# Design review: a three-helix-face minibinder against a bacterial Hpt domain

The target is an Hpt domain-containing protein from bacteria; such domains relay phosphoryl groups in bacterial signalling. The binder is an 81-residue minibinder.

Target sequence: MTGNVTVLRPKDSIRQDSAPVVAIYRDLGTAQAEQVVTRALGELALTMSGLAAQVRAHDLNDLSRQLRRLQRMAGQLGMISLGAVAGDVRLCLEQGDVTAFSAVWARLIRVAERSLAPDRSLLDQML

Starting design: MNKYKFIVRLYLKVLEAIEENTEDEEIKEEIRILKSQFEAFLENPDHTDSTPDLIRLMFKFRRFLIFIFRSSGDDFIFRRR

Here is the predicted structure of the unmutated complex.
């Protein structure tokens, strides 16, 4: 996964890999897998919410560590685009690039929203 | 299975997981509101015409995510003064 993922991503499309979630269902069965996956999705949502609160408060003290946690959570759920953008935000922080940070942060928010809830076209494919 | 109800139950469980793990009372209240709408969908008799209702619920779930991320119109610090 490199800069090519960013170049190939359409504005509103996200990339997800179903293999990690499928493996959870295979290993634990439907009932237990649903508990694990829904808890992981909820934790991811709260992690993202906490990051957003930190950015709004201009409290960047712990931001890189929490973004790394978000990357791990995204990877465990096969959320390729989310993990990539979280990494891009971390890079902006390391480089001190305030302008890029603002743009990439906005992208992180949008990708997180799309990764946690399917859009209409995804619902049509699932049904 | 009602494929629509399966999806609604899945996201209901996500809302419950968030509710259990947050201390933010505003988030909890939004969850209670949204949960009642998800539960109402699950209680409705089945009709093949429930696709618009499902899409509406998923749109509301997405608006809930926007609320807890405060990623649109609520950038309060730069709009206030």
């Amino acid at each position: 996964m490199t800069g090519n993922v960013t170049v190939l991503r359409p504005k509103d499309s996200i990339r997800q890999d179903s293999a990690p979630v499928v493996a959870i269902y295979r290993d634990l069965g439907t009932a237990q897998a649903e508990q694990v996956v829904t808890r992981a999705l909820g934790e991811l949502a709260l992690t993202m919410s906490g990051l957003a609160a930190q950015v709004r408060a201009h409290d960047l003290n712990d931001l890189s560590r929490q973004l790394r946690r978000l990357q791990r959570m995204a990877g465990q759920l096969g959320m390729i685009s989310l993990g990539a953008v979280a990494g891009d935000v971390r890079l902006c922080l390391e480089q001190g690039d305030v302008t890029a940070f603002s743009a990439v942060w906005a992208r992180l928010i949008r990708v997180a929203e799309r990764s946690l809830a399917p859009d209409r076209s995804l619902l049509d494919q699932m049904l | 299975m009602n494929k629509y109800k399966f999806i609604v139950r899945l996201y209901l469980k996500v809302l419950e997981a968030i509710e259990e793990n947050t201390e933010d009372e505003e988030i909890k209240e939004e969850i209670r509101i949204l949960k009642s709408q998800f539960e109402a969908f699950l209680e409705n008799p089945d009709h093949t015409d429930s696709t618009p209702d499902l899409i509406r619920l998923m749109f509301k779930f997405r608006r809930f995510l926007i609320f807890i991320f405060r990623s649109s119109g609520d950038d309060f610090i730069f709009r206030r003064r």

The starting design is modelled with two of its helices against the target. On helix 1, binder Ile7 lies against target Met126 and Leu127, Tyr11 hydrogen-bonds to the backbone of Leu116, and Val14 and Ile18 cover Leu41 and Leu46. On helix 3, binder Phe69 fills a pocket lined by target Ala45, Met48, Ile109, Ala112 and Leu116, while its backbone hydrogen-bonds to Arg56. None of this has been tested at the bench: structures and outcomes alike are model-based predictions.

1. The first variant carries Ala17→Ser/Arg70→Met. In the template, here the starting design, binder Ala17 rests on target Arg39, and Arg70 only grazes Arg56. Predicted binding is much weaker, and the template stays as it is. The model settles on no dependable pose, so there are no new contacts to read. The modest old contacts do not explain so large a drop.

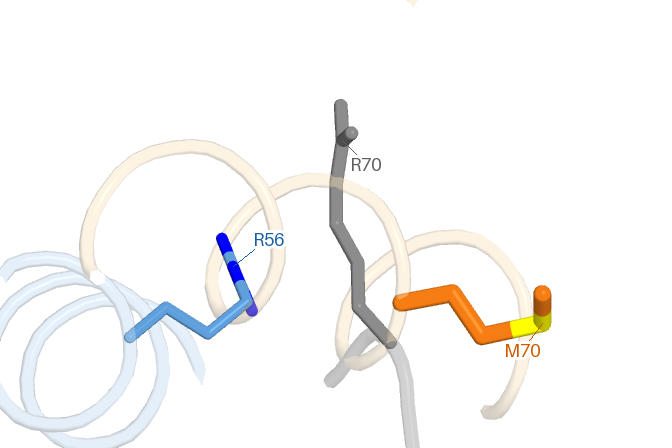
Arg70→Met on the binder, laid onto the earlier pose, near target Arg56 (old side chain gray, new one orange, target residues blue). Each close-up shows one of several predicted models, with close polar atoms joined by dashes; the discussion ignores those that don't recur across predictions.

2. Next comes Ala17→Ile/Phe69→Pro. Ala17 touches target Arg39; Phe69 is the large aromatic in the pocket around Met48 and Ile109. This variant is far less likely to bind, by the model, and the template is kept. The binder takes a different pose, with Ile17 against target Thr38 and Pro69 against Gln35. Proline is small and fits poorly within a helix, which probably hurts at position 69, though the two replacements were not separated.

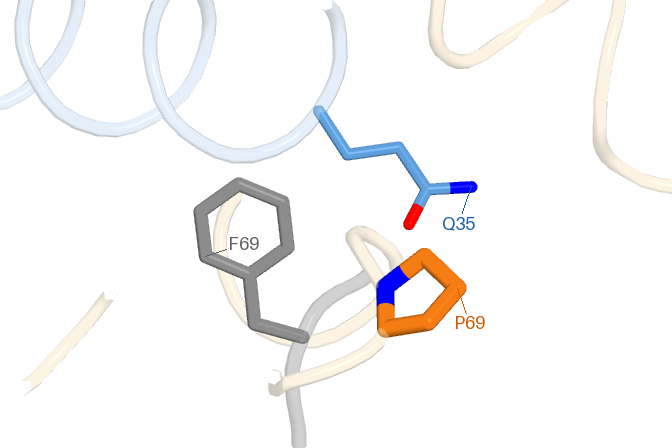
Phe69→Pro on the binder, with the old binder laid onto the new pose, near target Gln35.

3. This variant combines Phe6→Leu/Leu10→Ile/Phe69→Met/Arg70→Phe. Phe6 grazes target Glu34, Leu10 sits on Thr38, Phe69 fills its pocket and Arg70 skims Arg56. The set is computed to be strongly unfavorable, so the template is unchanged. No reliable pose emerges. Methionine is greasy but not aromatic, so losing the ring at 69 may contribute; the other three replacements could matter too.

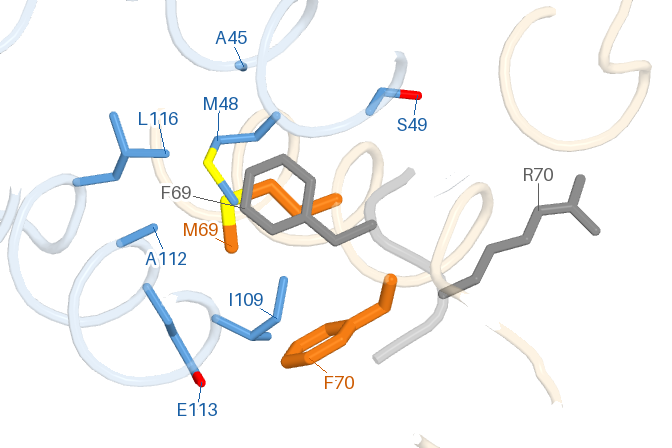
Phe69→Met and Arg70→Phe on the binder, near target Ala45, Met48, Ser49, Ile109, Ala112, Glu113 and Leu116.

4. Here the replacements are Lys3→Glu/Val14→Thr/Ile68→Phe/Ser71→Gly. Lys3 brushes target Leu127, Val14 lies on Thr38 and Leu41, Ile68 meets Ser49 through both side chain and backbone, and Ser71 has no steady contact. The variant is predicted to bind far more weakly, and the template holds. The model gives no trustworthy placement. One possible cause is the bulk of Phe68 beside Ser49, but nothing isolates it.

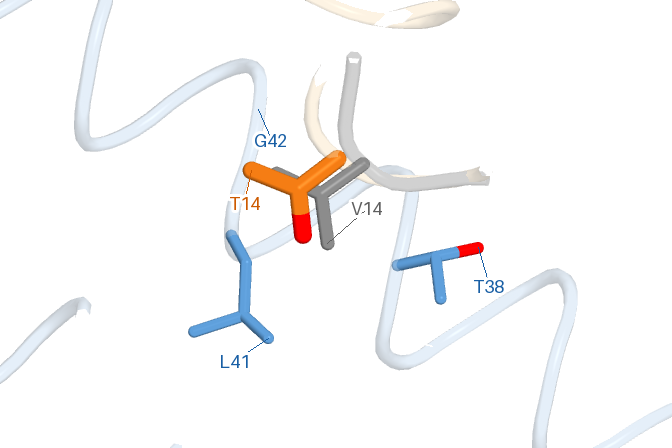
Val14→Thr on the binder, laid onto the earlier pose, near target Thr38, Leu41 and Gly42.

5. Tyr11→Trp/Thr22→Trp puts two large aromatics on the binder. Tyr11 covers target Ala117 and Pro118 and its side chain hydrogen-bonds to the backbone of Leu116; Thr22 touches Leu46. By the model, binding becomes much less likely, and the template remains. No pose can be relied on. Tryptophan is bulkier than tyrosine and lacks its hydroxyl, a plausible handicap at 11, though Trp22 may share the blame.

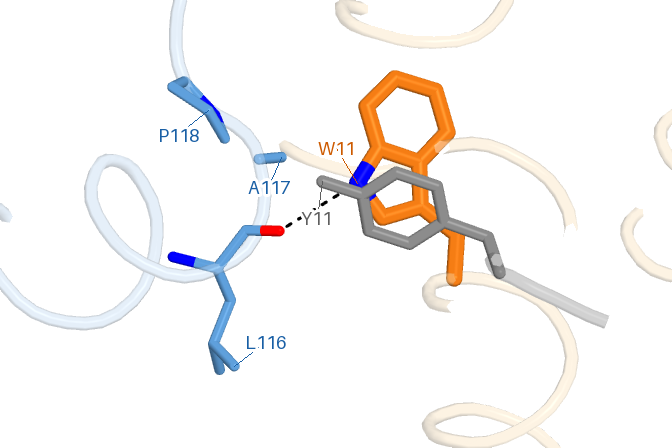
Tyr11→Trp on the binder, near target Leu116, Ala117 and Pro118.

6. The next set is Lys13→Ala/Leu54→Lys/Arg70→His/Ile77→Ala. Lys13 rests on target Thr38; Leu54, Arg70 and Ile77 make only fleeting contacts, with Leu127, with Arg56, and with Arg56 and His58 respectively. Predicted binding falls sharply, leaving the template in place. Again the model finds no dependable pose. Lys54 places a charge near greasy Leu127, which may be unwelcome, but the light old contacts leave most of the loss unexplained.

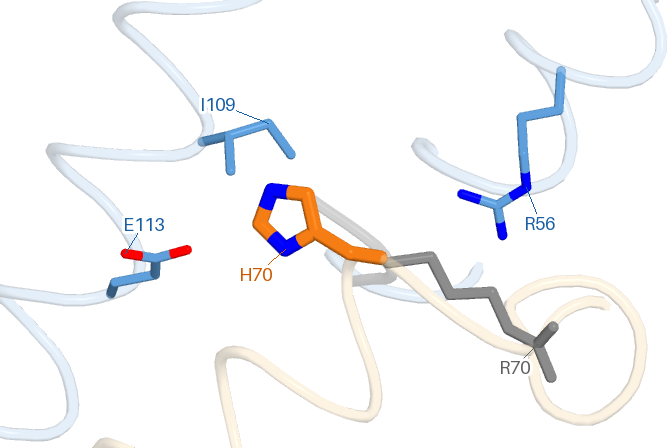
Arg70→His on the binder, near target Arg56, Ile109 and Glu113.

7. This variant holds Lys3→Arg/Phe6→Glu/Ile7→Thr/Leu65→Ile. Lys3 brushes target Leu127, Phe6 grazes Glu34, Ile7 covers Met126 and Leu127, and Leu65 sits on Glu113 and Leu116. The combination is computed to be very unfavorable; the template does not change. No pose is credible enough to describe. Two greasy side chains on helix 1 have become polar or charged, a likely but unisolated reason.

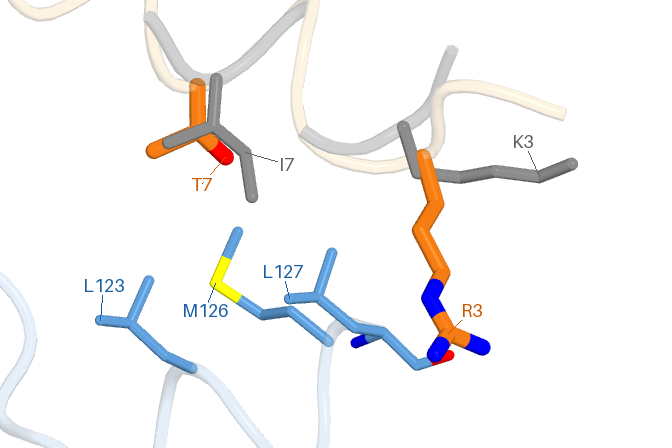
Lys3→Arg and Ile7→Thr on the binder, laid onto the earlier pose, near target Leu123, Met126 and Leu127.

8. Ala17→Phe/Phe76→Tyr changes a small residue on helix 1 and an aromatic on helix 4. Ala17 touches only target Arg39, and Phe76 only grazes Arg56. Predicted binding is stronger, and both replacements carry forward into the new template. Phe17 now lies against target Arg39, Gly42, Glu43 and Leu46, while Tyr76 has no steady contact. The pose shifts: Lys3 gains a salt bridge with Asp124 and Phe6 reaches Tyr25, while Ile18 gives up Gly42 and Ala45. The larger greasy surface of Phe17 is the likelier source of the gain, though the pair was not split.

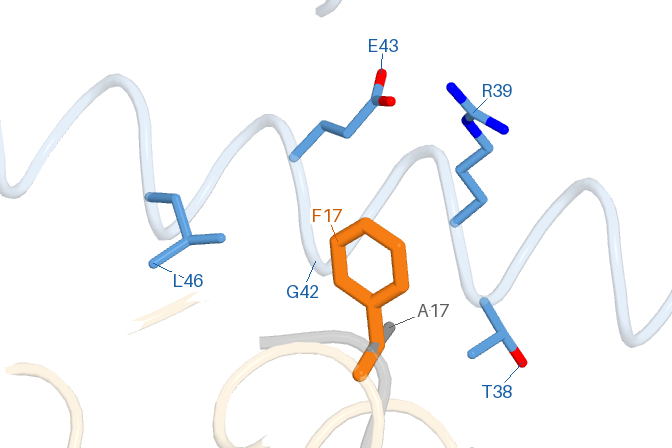
Ala17→Phe on the binder, near target Thr38, Arg39, Gly42, Glu43 and Leu46.

9. On the new template, the replacements are Ile55→Gln/Phe69→Asp. Ile55 has no steady contact there; Phe69 still fills its pocket. This variant is predicted to bind more weakly, and the template stands. Gln55 gains contact with target Arg120, but Asp69 keeps only its backbone hydrogen bond to Arg56 and sits near the like charge of Glu113. Trading an aromatic for a negative charge there probably costs more than Gln55 gives.

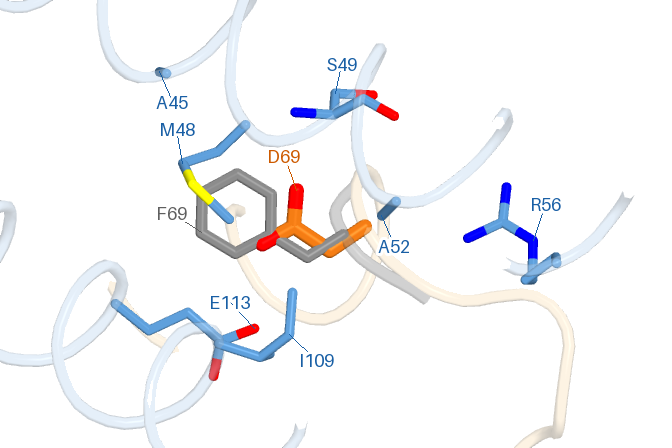
Phe69→Asp on the binder, near target Ala45, Met48, Ser49, Ala52, Arg56, Ile109 and Glu113.

10. Arg9→Asn/Tyr11→Val follows, both on helix 1. Arg9 barely meets target Glu34, whereas Tyr11 lies on Leu41 and Pro118 and hydrogen-bonds to the backbone of Leu116. The pair makes the design far less likely to bind, by the model, so the template is retained. Neither new residue has a steady contact, although binder Leu10 gains Leu41 and Phe61 gains Ala117. Valine has neither ring nor hydroxyl to replace what Tyr11 did, a probable cause.

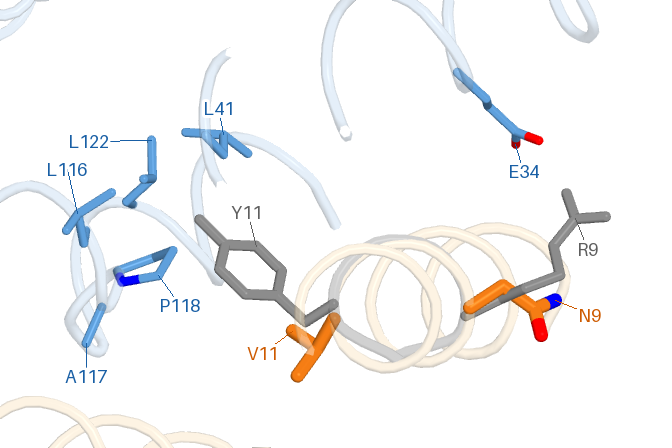
Arg9→Asn and Tyr11→Val on the binder, near target Glu34, Leu41, Leu116, Ala117, Pro118 and Leu122.

11. This variant has Phe6→Tyr/Leu10→Val/Phe17→Pro/Arg62→Lys. Phe6 touches target Tyr25, Glu34, Met126 and Leu127; Leu10 touches Glu34, Val37 and Met126; Phe17 covers Arg39 to Leu46; Arg62 lies on Arg114 and Ala117. Computed binding drops steeply, and the template is untouched. The model offers no firm pose. Proline in the middle of helix 1 is the most obvious suspect, but four replacements came together.

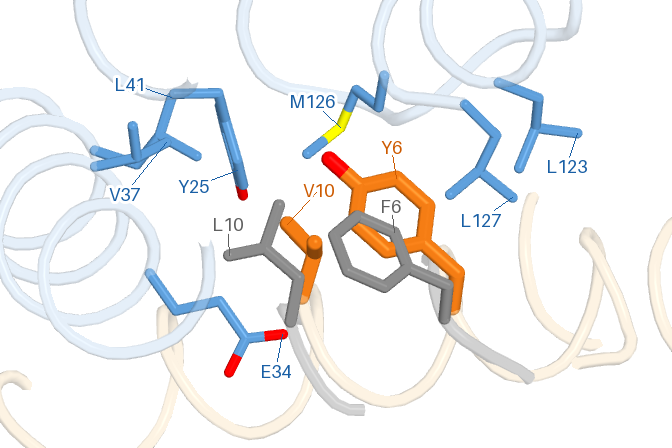
Phe6→Tyr and Leu10→Val on the binder, laid onto the earlier pose, near target Tyr25, Glu34, Val37, Leu41, Leu123, Met126 and Leu127.

12. The set Lys3→His/Arg62→Tyr/Phe69→Gln/Ser71→Ala comes next. Lys3 holds a salt bridge with target Asp124, Arg62 lies on Arg114 and Ala117, Phe69 fills its pocket, and Ser71 touches nothing steadily. The result is computed to be strongly unfavorable; the template persists. No usable pose results. Polar glutamine is a poor match for the largely greasy pocket at 69, which may account for part of the loss.

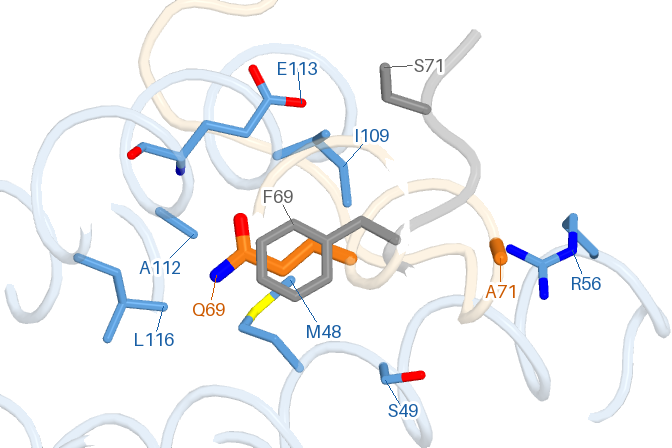
Phe69→Gln and Ser71→Ala on the binder, laid onto the earlier pose, near target Met48, Ser49, Arg56, Ile109, Ala112, Glu113 and Leu116.

13. Tyr4→Phe/Leu10→Met/Phe17→Tyr/Arg62→Tyr is a set of mostly similar-sized swaps. Tyr4 touches target Leu123, Leu10 touches Glu34, Val37 and Met126, Phe17 lies along Arg39 to Leu46, and Arg62 covers Arg114 and Ala117. Even so, the variant is predicted to bind far more weakly, and the template is kept. The pose cannot be trusted, and the old contacts do not show which swap is responsible.

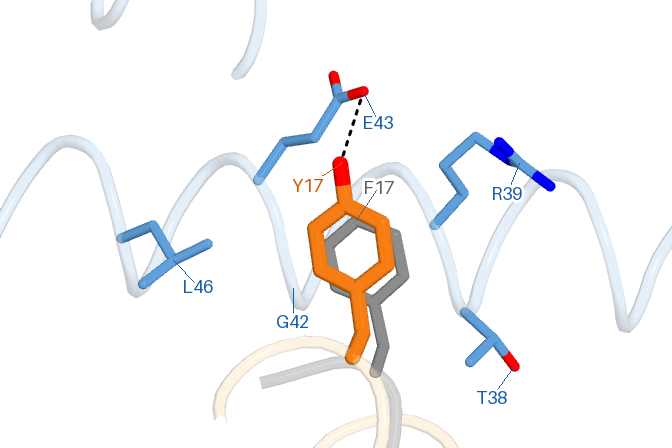
Phe17→Tyr on the binder, near target Thr38, Arg39, Gly42, Glu43 and Leu46.

14. Here the replacements are Tyr4→Glu/Val14→Thr/Ile68→Leu/Ser72→Gly. Tyr4 sits on target Leu123, Val14 on Thr38 and Leu41, Ile68 hydrogen-bonds to Ser49 through its backbone, and Ser72 is idle. The variant is predicted to bind more tightly, and all four replacements join the template. Leu68 now packs against Ala45 and Ser49 while keeping its backbone bond, and the backbone of Gly72 bonds to Arg56. Glu4 and Thr14 touch less than before, and the Lys3 salt bridge is lost. The added greasy contact from Leu68 may help, but the four are not separated.

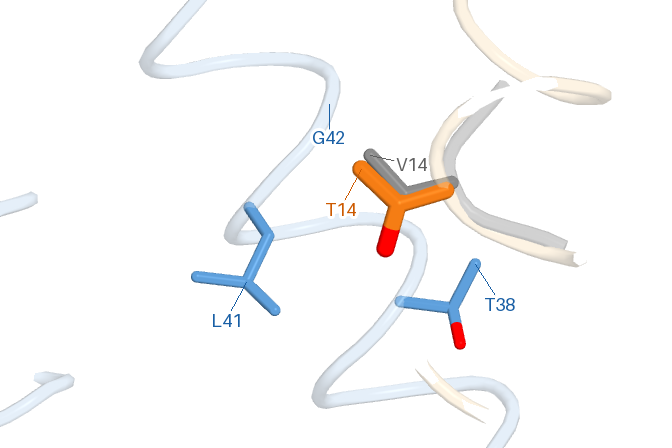
Val14→Thr on the binder, near target Thr38, Leu41 and Gly42.

15. Lys3→Glu/Ile55→Tyr/Ser71→Gly/Phe78→Leu is tried on this template. Lys3 lies on target Leu127 and Ile55 on Arg120; Ser71 and Phe78 barely reach Arg56 and Gln54. Predicted binding is essentially unchanged, and the template stays. Tyr55 adds contact with Leu123 and a hydrogen bond to Asp124, while Glu3 still lies on Leu127. Against that, the backbone hydrogen bonds from binder Arg70 and Gly72 to Arg56 disappear, so gains and losses may cancel.

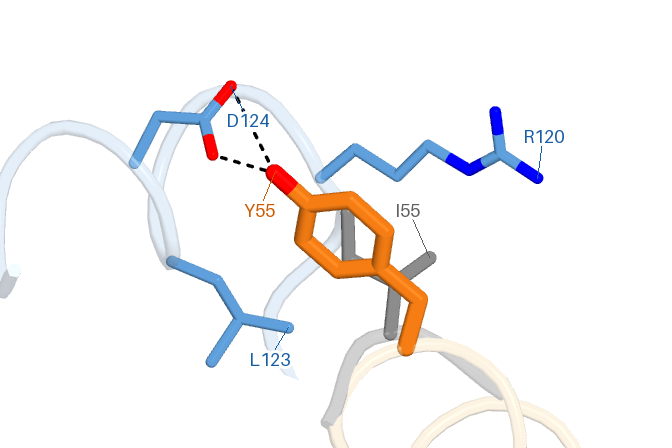
Ile55→Tyr on the binder, near target Arg120, Leu123 and Asp124.

16. This variant carries Arg9→Asn/Arg62→Ser/Arg70→Val/Asp74→Ser. Arg9 forms a salt bridge with target Glu34; Arg62 covers Arg114 and Ala117 and hydrogen-bonds to the backbone of Ala117; Arg70 bonds to Arg56 through its backbone; Asp74 touches Gly50. The variant is less likely to bind, by the model, and the template holds. The pose shifts. Asn9 keeps a hydrogen bond to Glu34, Ser62 turns to Glu113, Val70 keeps its backbone bond and Ser74 loses contact. Uncharged asparagine cannot restore the salt bridge, one likely part of the cost.

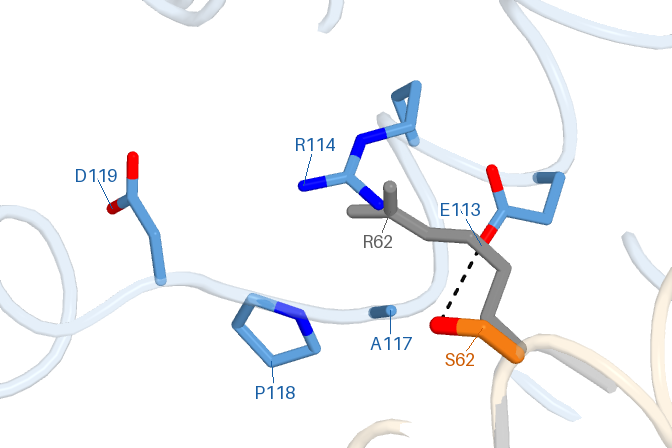
Arg62→Ser on the binder, near target Glu113, Arg114, Ala117, Pro118 and Asp119.

The best design overall is the template from paragraph 14. It differs from the start by Tyr4→Glu, Val14→Thr, Ala17→Phe, Ile68→Leu, Ser72→Gly and Phe76→Tyr, and it is predicted to bind more tightly than the start.

Final design: MNKEKFIVRLYLKTLEFIEENTEDEEIKEEIRILKSQFEAFLENPDHTDSTPDLIRLMFKFRRFLIFLFRSGGDDYIFRRR

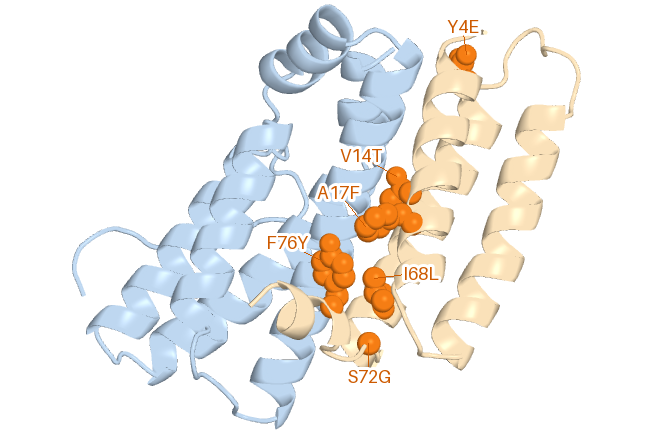
The whole final complex, with the target pale blue, the binder pale orange and the side chains that differ from the start as orange spheres.

**What this target wants from a binder**

The predictions favor a greasy, partly aromatic surface on binder helices 1 and 3, with polar contacts around it. Position 69 carries the clearest lesson: Phe fills the pocket around target Ala45, Met48 and Ala112, and every variant with Pro, Met, Asp or Gln there is predicted to be weaker, though always alongside other replacements. Position 17 favors a large aromatic: Phe arrives with a gain, whereas variants with Ser, Ile, Pro or Tyr all lose ground, again in company. At 68, Leu appears in a stronger variant and Phe in a weaker one.

Tyr11 is worth keeping for its ring and its hydrogen bond to the backbone of Leu116; Trp and Val both accompany large losses. Phe6, Ile7, Leu10 and Leu65 make up the greasy surface, and no variant that changes them improves. Arg9 suits target Glu34, and Arg62 suits the Ala117 region despite nearby Arg114; their replacements appear only in weaker variants.

Other positions are more forgiving. Thr14 occurs in both a failed and an improved variant, Glu4 is accepted in the best design, and Tyr55 comes without a net change. The predictions advise against proline within the contacting helices, charge or polarity in the pocket of Phe69, and changing several contact residues at once, which also hides which one matters.